# Reading a nanobody interface on a NIPSNAP domain protein

## The site and the starting contacts

One aspartate on a helix of the target draws three side chains of the starting binder: two arginines and a tyrosine. Around it lie charged, polar and greasy surfaces, and each asks for a different kind of partner. The target is a NIPSNAP domain-containing protein from Bacteroidota, and the binder is a nanobody.

Target sequence: MDLKNGKINNIFHKPETLKQEVKSYKNVKMMIEIRIYKLKKGTSQEYKKVFTQESLPMLRRWSVNVIAYGFSLDDEDTFYLIRGYKDLDDRQQSQDAFYGSDEWRLGPREAIIACIESYNVMIVEADIDLFKKSFSLLT

Starting binder sequence: EVQLVESGGGVVQPGGSLRLSCVASRIDVRFFEMAWYRQTPGNQRDWLATIMSSGRLKYADSVKGRFTVSRDNAKNTVYLQMNSLRPEDTALYYCRDRNFGYWGQGTLVTVSS

Structure prediction before any mutation:
């Protein structure tokens, strides 16, 4: 992967070519929401089907930044869903819009909840692009 | 099925206090983002207060300083303490799970002289 990153080999001229070394962009110190679902035994295939065929496309139509999702490598009944937000206010507005929608309520909501035994939510600040790359390397 | 049941509404004089309760089933309020809303006839539901899973609290400007949200994890219950009530606080008050979008049935608060 890094070898196709030819710009590392091409970006050997001084960082201050832009008059400024590495620009200290306040890039994307954004919020990452991590959801960990514990699924009821025997429901993981149904959950996967409903999530991938209904929930995920719907989240994307609503412009929710789904960063990653999948099952735990050591437990088929543990599912993670990771989303990105600008800040806490953006998360609040985005989730109110999506989870308050008729499309969600009358669509996959009940099927999704029926599979879930419990879940935890953690919210952290991160650079979304770096987080995506690190998460892919670590999985 | 997830259920949220509000209680504690009633009639109170201006300047009075009420505590609303929201008992949850099938979800653990410790891990959910729980919020209070209110609705007057003909209007959309207005957000009032949120308790994050971390315990962080947020309030709408219209109720900041008068309303306090809290929870009792052992009773799986979220509370809204309302002080210094005004006639314009008269509304149907709703509890909501913001992570999956469930609503309670509401409890009526009437503030009248």
């Amino acid at each position: 992967m890094d070898l196709k990153n030819g710009k590392i080999n091409n970006i050997f001229h001084k960082p201050e070519t832009l008059k400024q070394e590495v620009k200290s962009y306040k890039n994307v110190k954004m919020m990452i929401e991590i959801r960990i679902y514990k699924l009821k035994k025997g429901t993981s295939q149904e959950y996967k089907k409903v999530f991938t065929q209904e929930s995920l496309p719907m989240l994307r139509r609503w412009s929710v930044n789904v960063i990653a999702y999948g099952f735990s490598l050591d437990d088929e009944d543990t599912f993670y869903l990771i989303r990105g937000y600008k800040d806490l206010d953006d998360r609040q507005q985005s989730q109110d819009a999506f989870y308050g929608s008729d499309e969600w309520r009358l669509g996959p909501r009940e099927a999704i909840i029926a599979c879930i035994e419990s879940y935890n939510v953690m919210i952290v600040e991160a650079d979304i692009d770096l987080f995506k790359k690190s998460f892919s390397l670590l999985t | 099925e997830v259920q949220l049941v509000e209680s504690g509404g009633g009639v109170v004089q201006p300047g009075g206090s009420l505590r609303l309760s929201c008992v949850a089933s099938r979800i653990d309020v410790r891990f959910f983002e729980m919020a209070w809303y209110r609705q007057t006839p003909g209007n959309q539901r207005d957000w009032l207060a949120t308790i994050m899973s971390s315990g962080r609290l947020k309030y709408a400007d219209s109720v900041k300083g008068r309303f306090t949200v809290s929870r009792d994890n052992a009773k799986n219950t979220v509370y809204l303490q309302m002080n210094s009530l005004r006639p314009e606080d008269t509304a149907l008050y709703y509890c909501r799970d913001r992570n999956f979008g469930y609503w309670g049935q509401g409890t009526l608060v009437t503030v009248s002289s």

Numbering is sequential along each chain, so the binder's numbers are not those of an antibody scheme.

The aspartate is D96. Binder R96 and R98 form salt bridges with it, and binder Y37 hydrogen-bonds to it. Nearby, binder E33 pairs with target R91, and K58 with D89. F32, N99 and F100 of the binder pack on target Y119, F100 also reaching I113 and I116. Binder Y102 packs on R109 and I113 and hydrogen-bonds to E110. Structures and outcomes alike are computed from models of the interface; no experiment has tested them.

Each problem below changes the best design so far. Try to guess the outcome before reading the result.

## CDR3 and its neighbor in CDR1

What happens with F31→I/R98→Y? Binder F31, in CDR1, only grazes Y119 and N120. R98, in CDR3, hydrogen-bonds to the backbone of Q92, packs on Q92 and pairs with D96.

Result: Predicted binding is essentially unchanged, and neither mutation is carried forward. Y98 gives up the salt bridge but keeps its contacts with Q92 and adds packing on Q95, while N99 gains contacts with R35 and Q95. These gains may offset the lost charge pair.

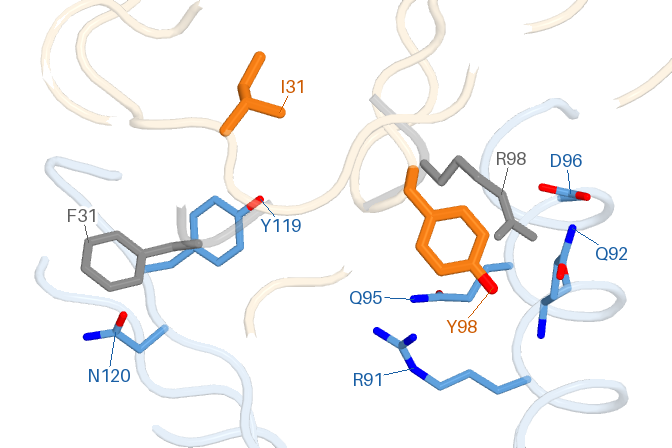
Close-up of R98→Y and F31→I, with the old side chains gray, the new ones orange and the target's residues, including Q92, D96 and Y119, blue. Throughout, dashed lines are the polar contacts of just the one model drawn; some don't hold up in repeat predictions, and the text doesn't count them.

Next comes F100→V/G101→P, two neighbors in CDR3. F100 packs on I113, I116 and Y119, and its backbone hydrogen-bonds to W104. The backbone of G101 does the same with R109. How does the variant rank?

Result: It ranks worse, so F100 and G101 stay. The model gives no reliable placement for either new residue. Valine is smaller than phenylalanine and has no ring, which may leave the greasy surface less covered, but the variant cannot separate the two mutations.

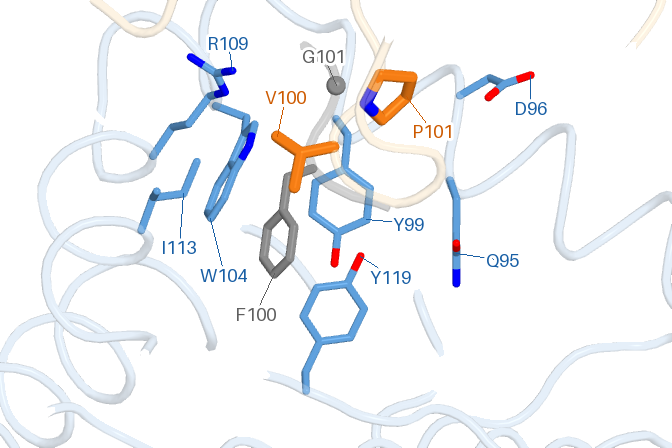
Close-up of F100→V and G101→P, with target residues W104, R109, I113 and Y119 among those drawn.

Now R98→G is made alone. It removes the whole side chain that meets Q92 and D96. Is that expected to help or hurt?

Result: It is expected to hurt, and R98 is kept. G98 has no dependable modelled position. With no side chain, glycine cannot replace the polar reach to Q92, a likely reason for the drop.

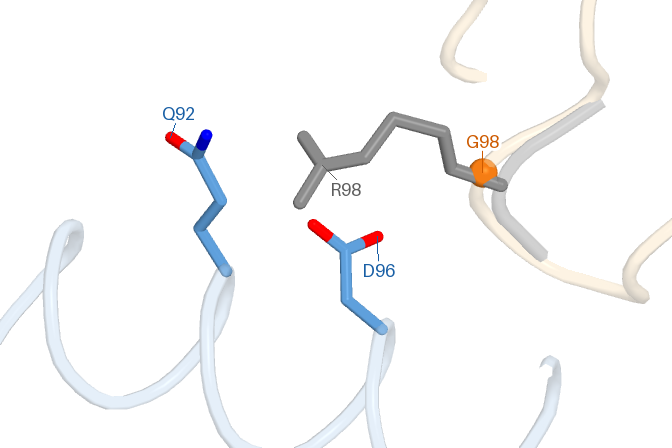
Close-up of R98→G, the variant laid onto the earlier design's pose, with target residues Q92 and D96 drawn.

## CDR2 opposite D89, and CDR3 beside it

Binder K58 sits in CDR2 and forms a salt bridge with D89. What does K58→T do to the ranking?

Result: The ranking hardly moves, and K58 stays in the best design so far. The salt bridge is gone, T58 makes only slight contact with M1 of the target, and the whole binder settles in a shifted position. The contacts do not explain why so little is lost.

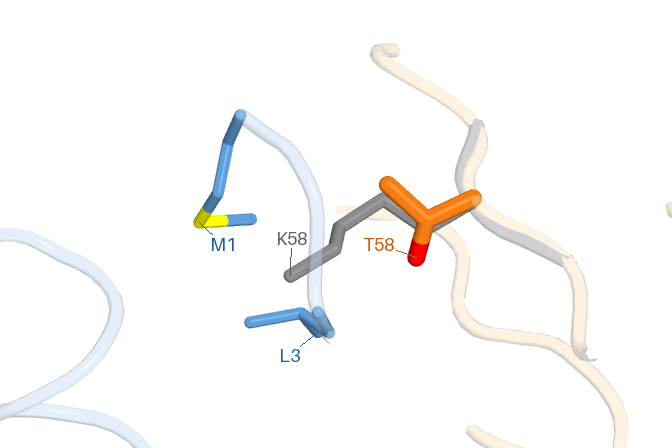
Close-up of K58→T, the old binder laid onto the new pose, with target residues M1 and L3 drawn.

In R98→L/N99→R, a charge leaves one CDR3 position and another arrives next door. R98 holds Q92 and D96 as before. N99 hydrogen-bonds to Y119 and packs on it, and its backbone hydrogen-bonds to R35. Does the exchange pay?

Result: No; predicted binding is weaker, and both original residues remain. Neither new side chain is placed with confidence. Leucine cannot offer the polar contacts of R98, and R99 would bring positive charge toward target R35, so either mutation could contribute.

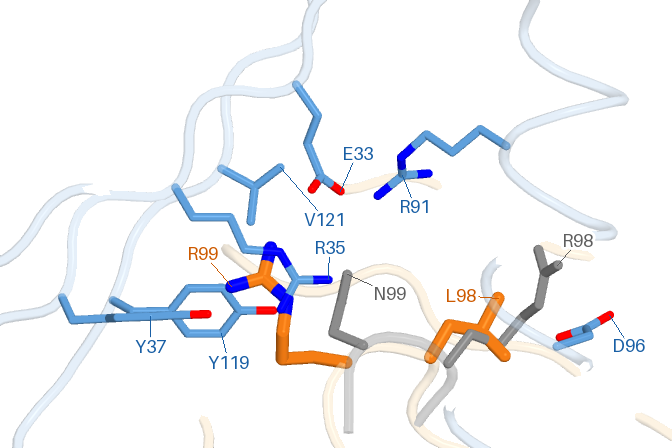
Close-up of N99→R and R98→L, the variant laid onto the earlier design's pose, with R35, R91, D96 and Y119 among the target residues drawn.

Position 58 returns with K58→R. Lysine's one listed contact is the salt bridge with D89. What does arginine, also positively charged, change?

Result: Predicted binding is stronger, and R58 joins the best design so far. It keeps the salt bridge with D89, packs on L88 and hydrogen-bonds to Q92. Because the charge is the same, the larger side chain's added contacts are the likelier source of the gain.

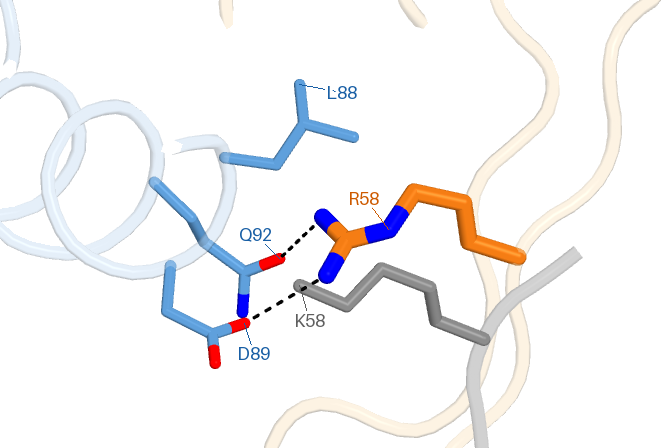
Close-up of K58→R, with target residues L88, D89 and Q92 drawn.

## Around W104, I113 and Y119

F100→L swaps one greasy side chain for another. F100 packs on I113, I116 and Y119, with its backbone hydrogen-bonded to W104. Is greasiness enough here?

Result: Apparently not: the variant ranks far worse, and F100 stays. The model cannot settle on a position for L100. As this mutation stands alone, the loss belongs to it, and the missing aromatic ring is a reasonable suspect.

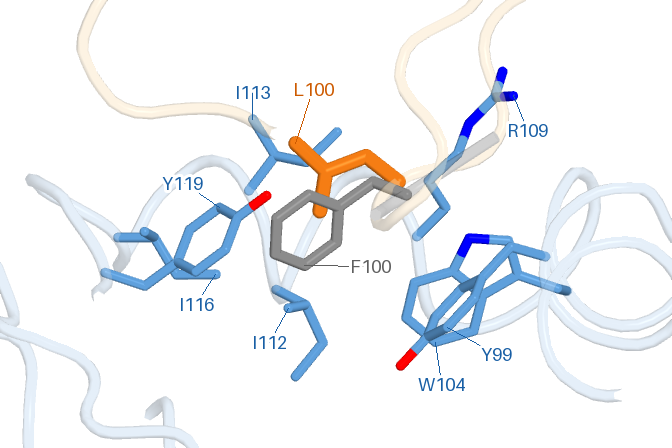
Close-up of F100→L, with W104, I113, I116 and Y119 among the target residues drawn.

Consider F31→Y/G101→S. F31 now packs on S118, and its backbone hydrogen-bonds to Y119. The backbone of G101 hydrogen-bonds to R109. Where does the variant land?

Result: It ranks worse, and neither mutation is kept. S101 retains the backbone bond to R109 and even adds packing on target Y99 and a hydrogen bond to that residue's backbone. Y31, however, only brushes Y119 and N120. The lost contacts at 31 may matter, though the pair leaves this unproven.

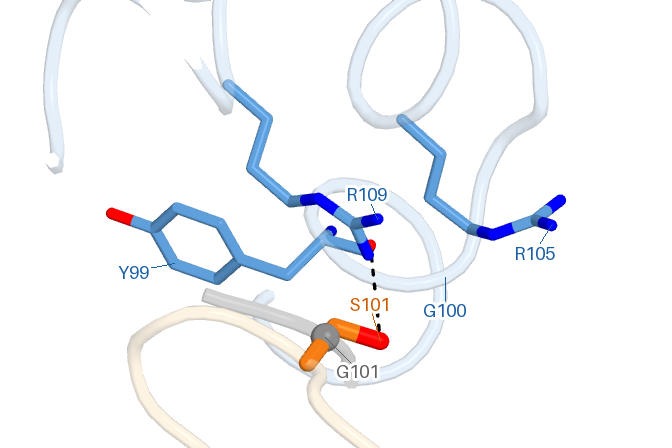
Close-up of G101→S, with target residues Y99, G100, R105 and R109 drawn.

F32→I/N99→Y trims one ring and introduces another. F32, in CDR1, packs on I113 and Y119; N99, in CDR3, hydrogen-bonds to Y119 and packs on it. What is the net effect?

Result: The variant is predicted to improve binding, and both mutations are carried forward. I32 keeps Y119 but loses I113, and F31 no longer packs on S118. Binder Y99 packs on R35 and V121, and its backbone hydrogen-bonds to R35. The larger aromatic side chain at 99 probably helps by covering more of the target, but the share due to I32 is unknown.

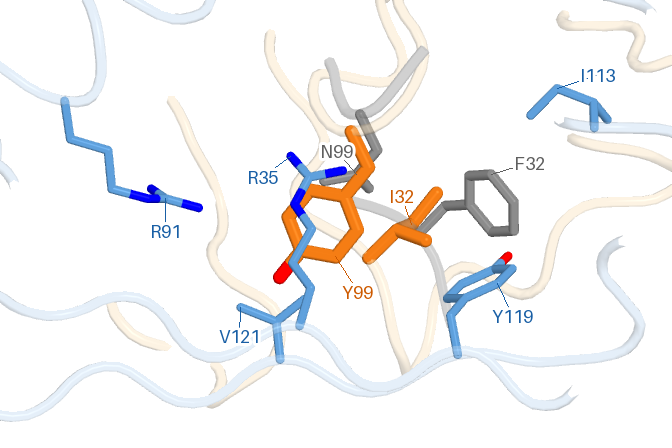
Close-up of N99→Y and F32→I, with target residues R35, R91, I113, Y119 and V121 drawn.

What of F31→Y/R98→Q? F31 packs on Y119. R98 contacts Q92 and pairs with D96, but also lies near R91, a like charge.

Result: Predicted binding is weaker, and F31 and R98 remain. Q98 hydrogen-bonds to Q92, and its backbone to Q95; binder Y37 and R96 also gain contacts. Against that, Y31 only skims Y119 and N120, and R58 loses its hydrogen bond to Q92. With gains and losses mixed, the contacts do not settle the cause.

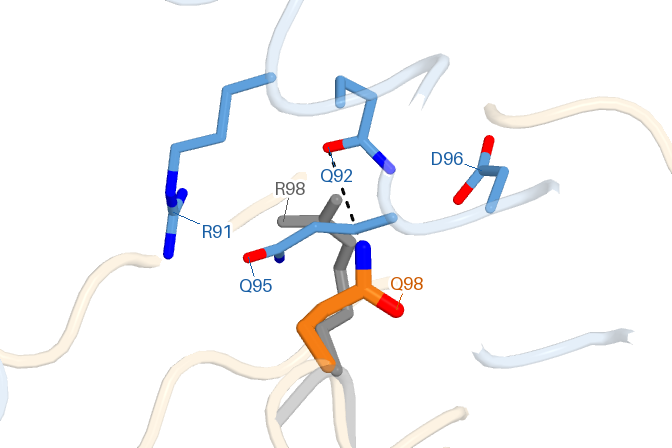
Close-up of R98→Q, with target residues R91, Q92, Q95 and D96 drawn.

## The helix face with R91, Q92 and D96

M52→F/R98→E touches CDR2 and CDR3 together. M52 makes only light contact with L88, R91 and I123, while R98 has the same mixed surroundings as before. Does a negative charge at 98 suit them?

Result: The variant ranks far worse, and both original residues stay. Neither new side chain has a trustworthy placement. Glutamate would bring negative charge near D96, a plausible source of repulsion, though F52 could share the blame.

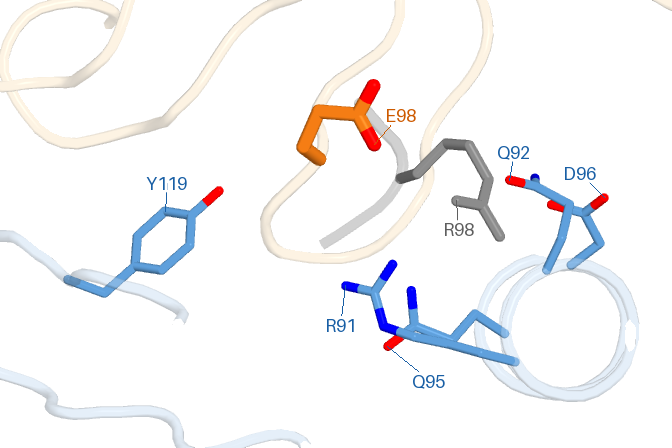
Close-up of R98→E, with target residues R91, Q92, Q95, D96 and Y119 drawn.

R96→G/R98→Q removes two positive charges from CDR3. R96 pairs with D96; R98 pairs with it too, contacts Q92 and lies near R91. Can the design afford this?

Result: Yes; it ranks better, and G96 and Q98 enter the best design so far. G96 makes no lasting contact with the target, while Q98 hydrogen-bonds to Q92 and D96. Binder Y37 now packs on D96, T50 hydrogen-bonds to Q92, and the backbone of G101 reaches R105. Less like charge near R91 may help, but R98→Q ranked worse beside F31→Y, so the benefit cannot be pinned on Q98 alone.

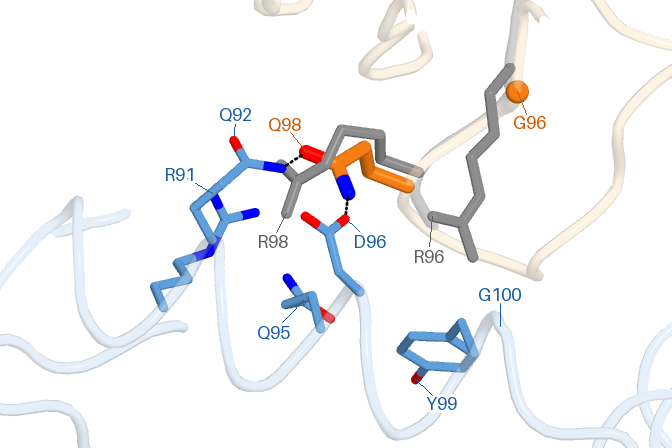
Close-up of R98→Q and R96→G, with target residues R91, Q92, Q95, D96, Y99 and G100 drawn.

## From R35 to E110 along CDR3

Y99→W/F100→Y replaces two aromatic residues with two others. Binder Y99 packs on R35, Y119 and V121, and its backbone hydrogen-bonds to R35. F100 packs on target Y37, I113, I116 and Y119, with its backbone bonded to W104. Are the rings interchangeable?

Result: Not in this pairing, which is predicted to impair binding; Y99 and F100 stay. W99 loses both contacts with R35, Y100 loses target Y37, and Y102 no longer packs on E110. The bulkier tryptophan may fit less well, but the mutations are not separated.

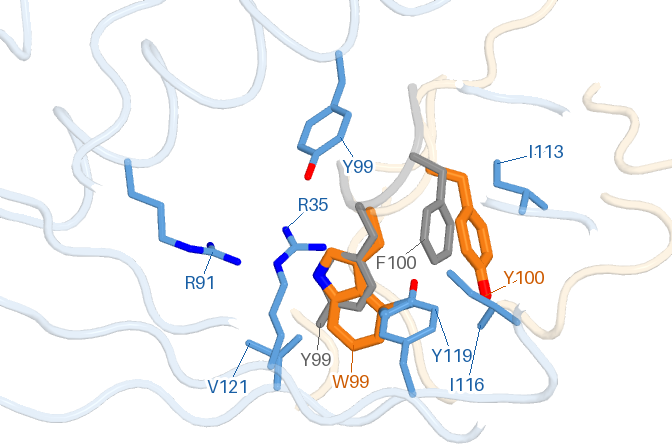
Close-up of F100→Y and Y99→W, with R35, I113, I116, Y119 and V121 among the target residues drawn.

R58→V/Y102→N tests opposite ends of the site. R58 packs on L88, pairs with D89 and hydrogen-bonds to Q92. Y102 packs on R109, E110 and I113 and hydrogen-bonds to E110. What follows?

Result: The ranking falls far, and R58 and Y102 are retained. Neither replacement is confidently positioned. Valine lacks arginine's charge and polar reach, and asparagine lacks tyrosine's ring; the result cannot say which loss weighs more.

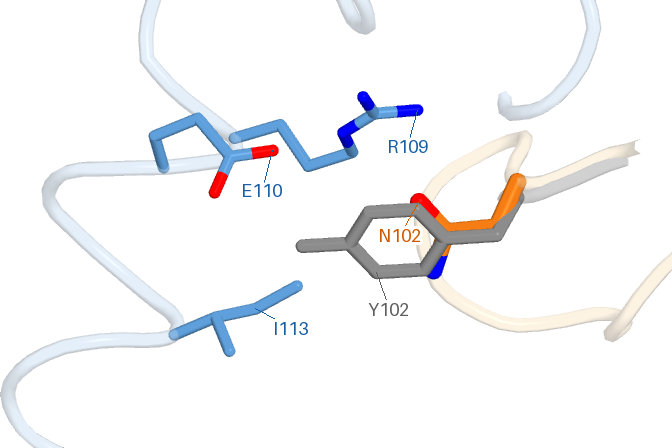
Close-up of Y102→N, the variant laid onto the earlier design's pose, with target residues R109, E110 and I113 drawn.

With Y99→F/F100→V, one residue loses a hydroxyl and its neighbor loses a ring. The original pair spans R35, Y119 and V121 on one side and target Y37, I113 and I116 on the other. How large is the effect?

Result: Large: predicted binding is far weaker, and neither mutation is adopted. F99 keeps its backbone bond to R35 but no longer packs on V121. V100 keeps the backbone bond to W104 yet packs only on I113, and G101 loses R105. The smaller side chain at 100 is a likely contributor, not a proven sole cause.

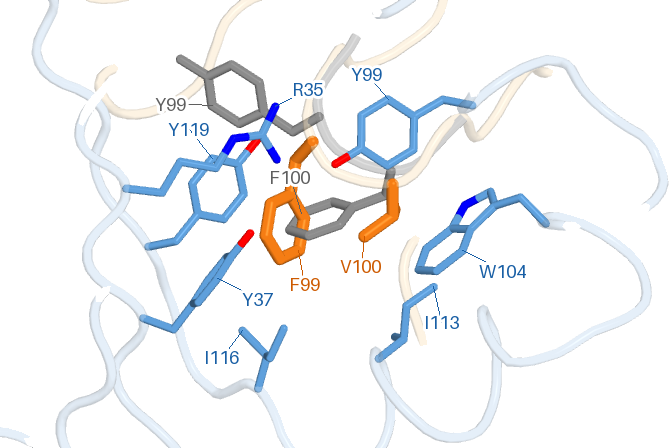
Close-up of Y99→F and F100→V, with R35, Y37, W104, I113, I116 and Y119 among the target residues drawn.

## The resulting design

The overall best design carries K58→R, F32→I, N99→Y, R96→G and R98→Q. It ranks far better than the starting binder, with moderate confidence in its modelled interface.

Final binder sequence: EVQLVESGGGVVQPGGSLRLSCVASRIDVRFIEMAWYRQTPGNQRDWLATIMSSGRLRYADSVKGRFTVSRDNAKNTVYLQMNSLRPEDTALYYCGDQYFGYWGQGTLVTVSS

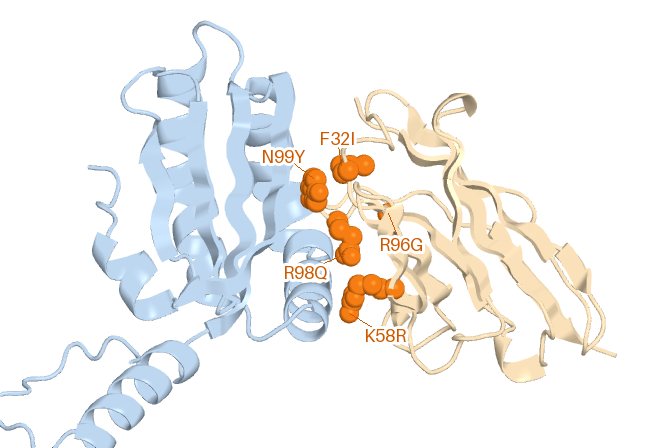
The whole final complex, with the target pale blue, the binder pale orange and the side chains that differ from the start shown as orange spheres.

## What this target wants from a binder

The predictions favor phenylalanine at binder position 100, against I113, I116 and Y119. Leucine alone is costly there, and every variant with valine or tyrosine at 100 also ranks worse, though always with a second mutation. Beside it, tyrosine at 99 suits R35, Y119 and V121; arginine, tryptophan and phenylalanine appear only in losing pairs. Glycine at 101 and tyrosine at 102 are best kept, with the same caution about paired evidence.

At 58, arginine is the clearest choice, reaching L88, D89 and Q92. The salt bridge alone seems less decisive, since threonine roughly matches lysine. At 98, a side chain able to make polar contact with Q92 is favored: glutamine works alongside glycine at 96, while bare glycine at 98 hurts. Leucine and glutamate there look unpromising, but neither is tested alone.

More charge is not automatically better near D96, where the best design does without both arginines. In CDR1, isoleucine at 32 is acceptable in its winning pair, while tyrosine at 31 appears only in losing ones.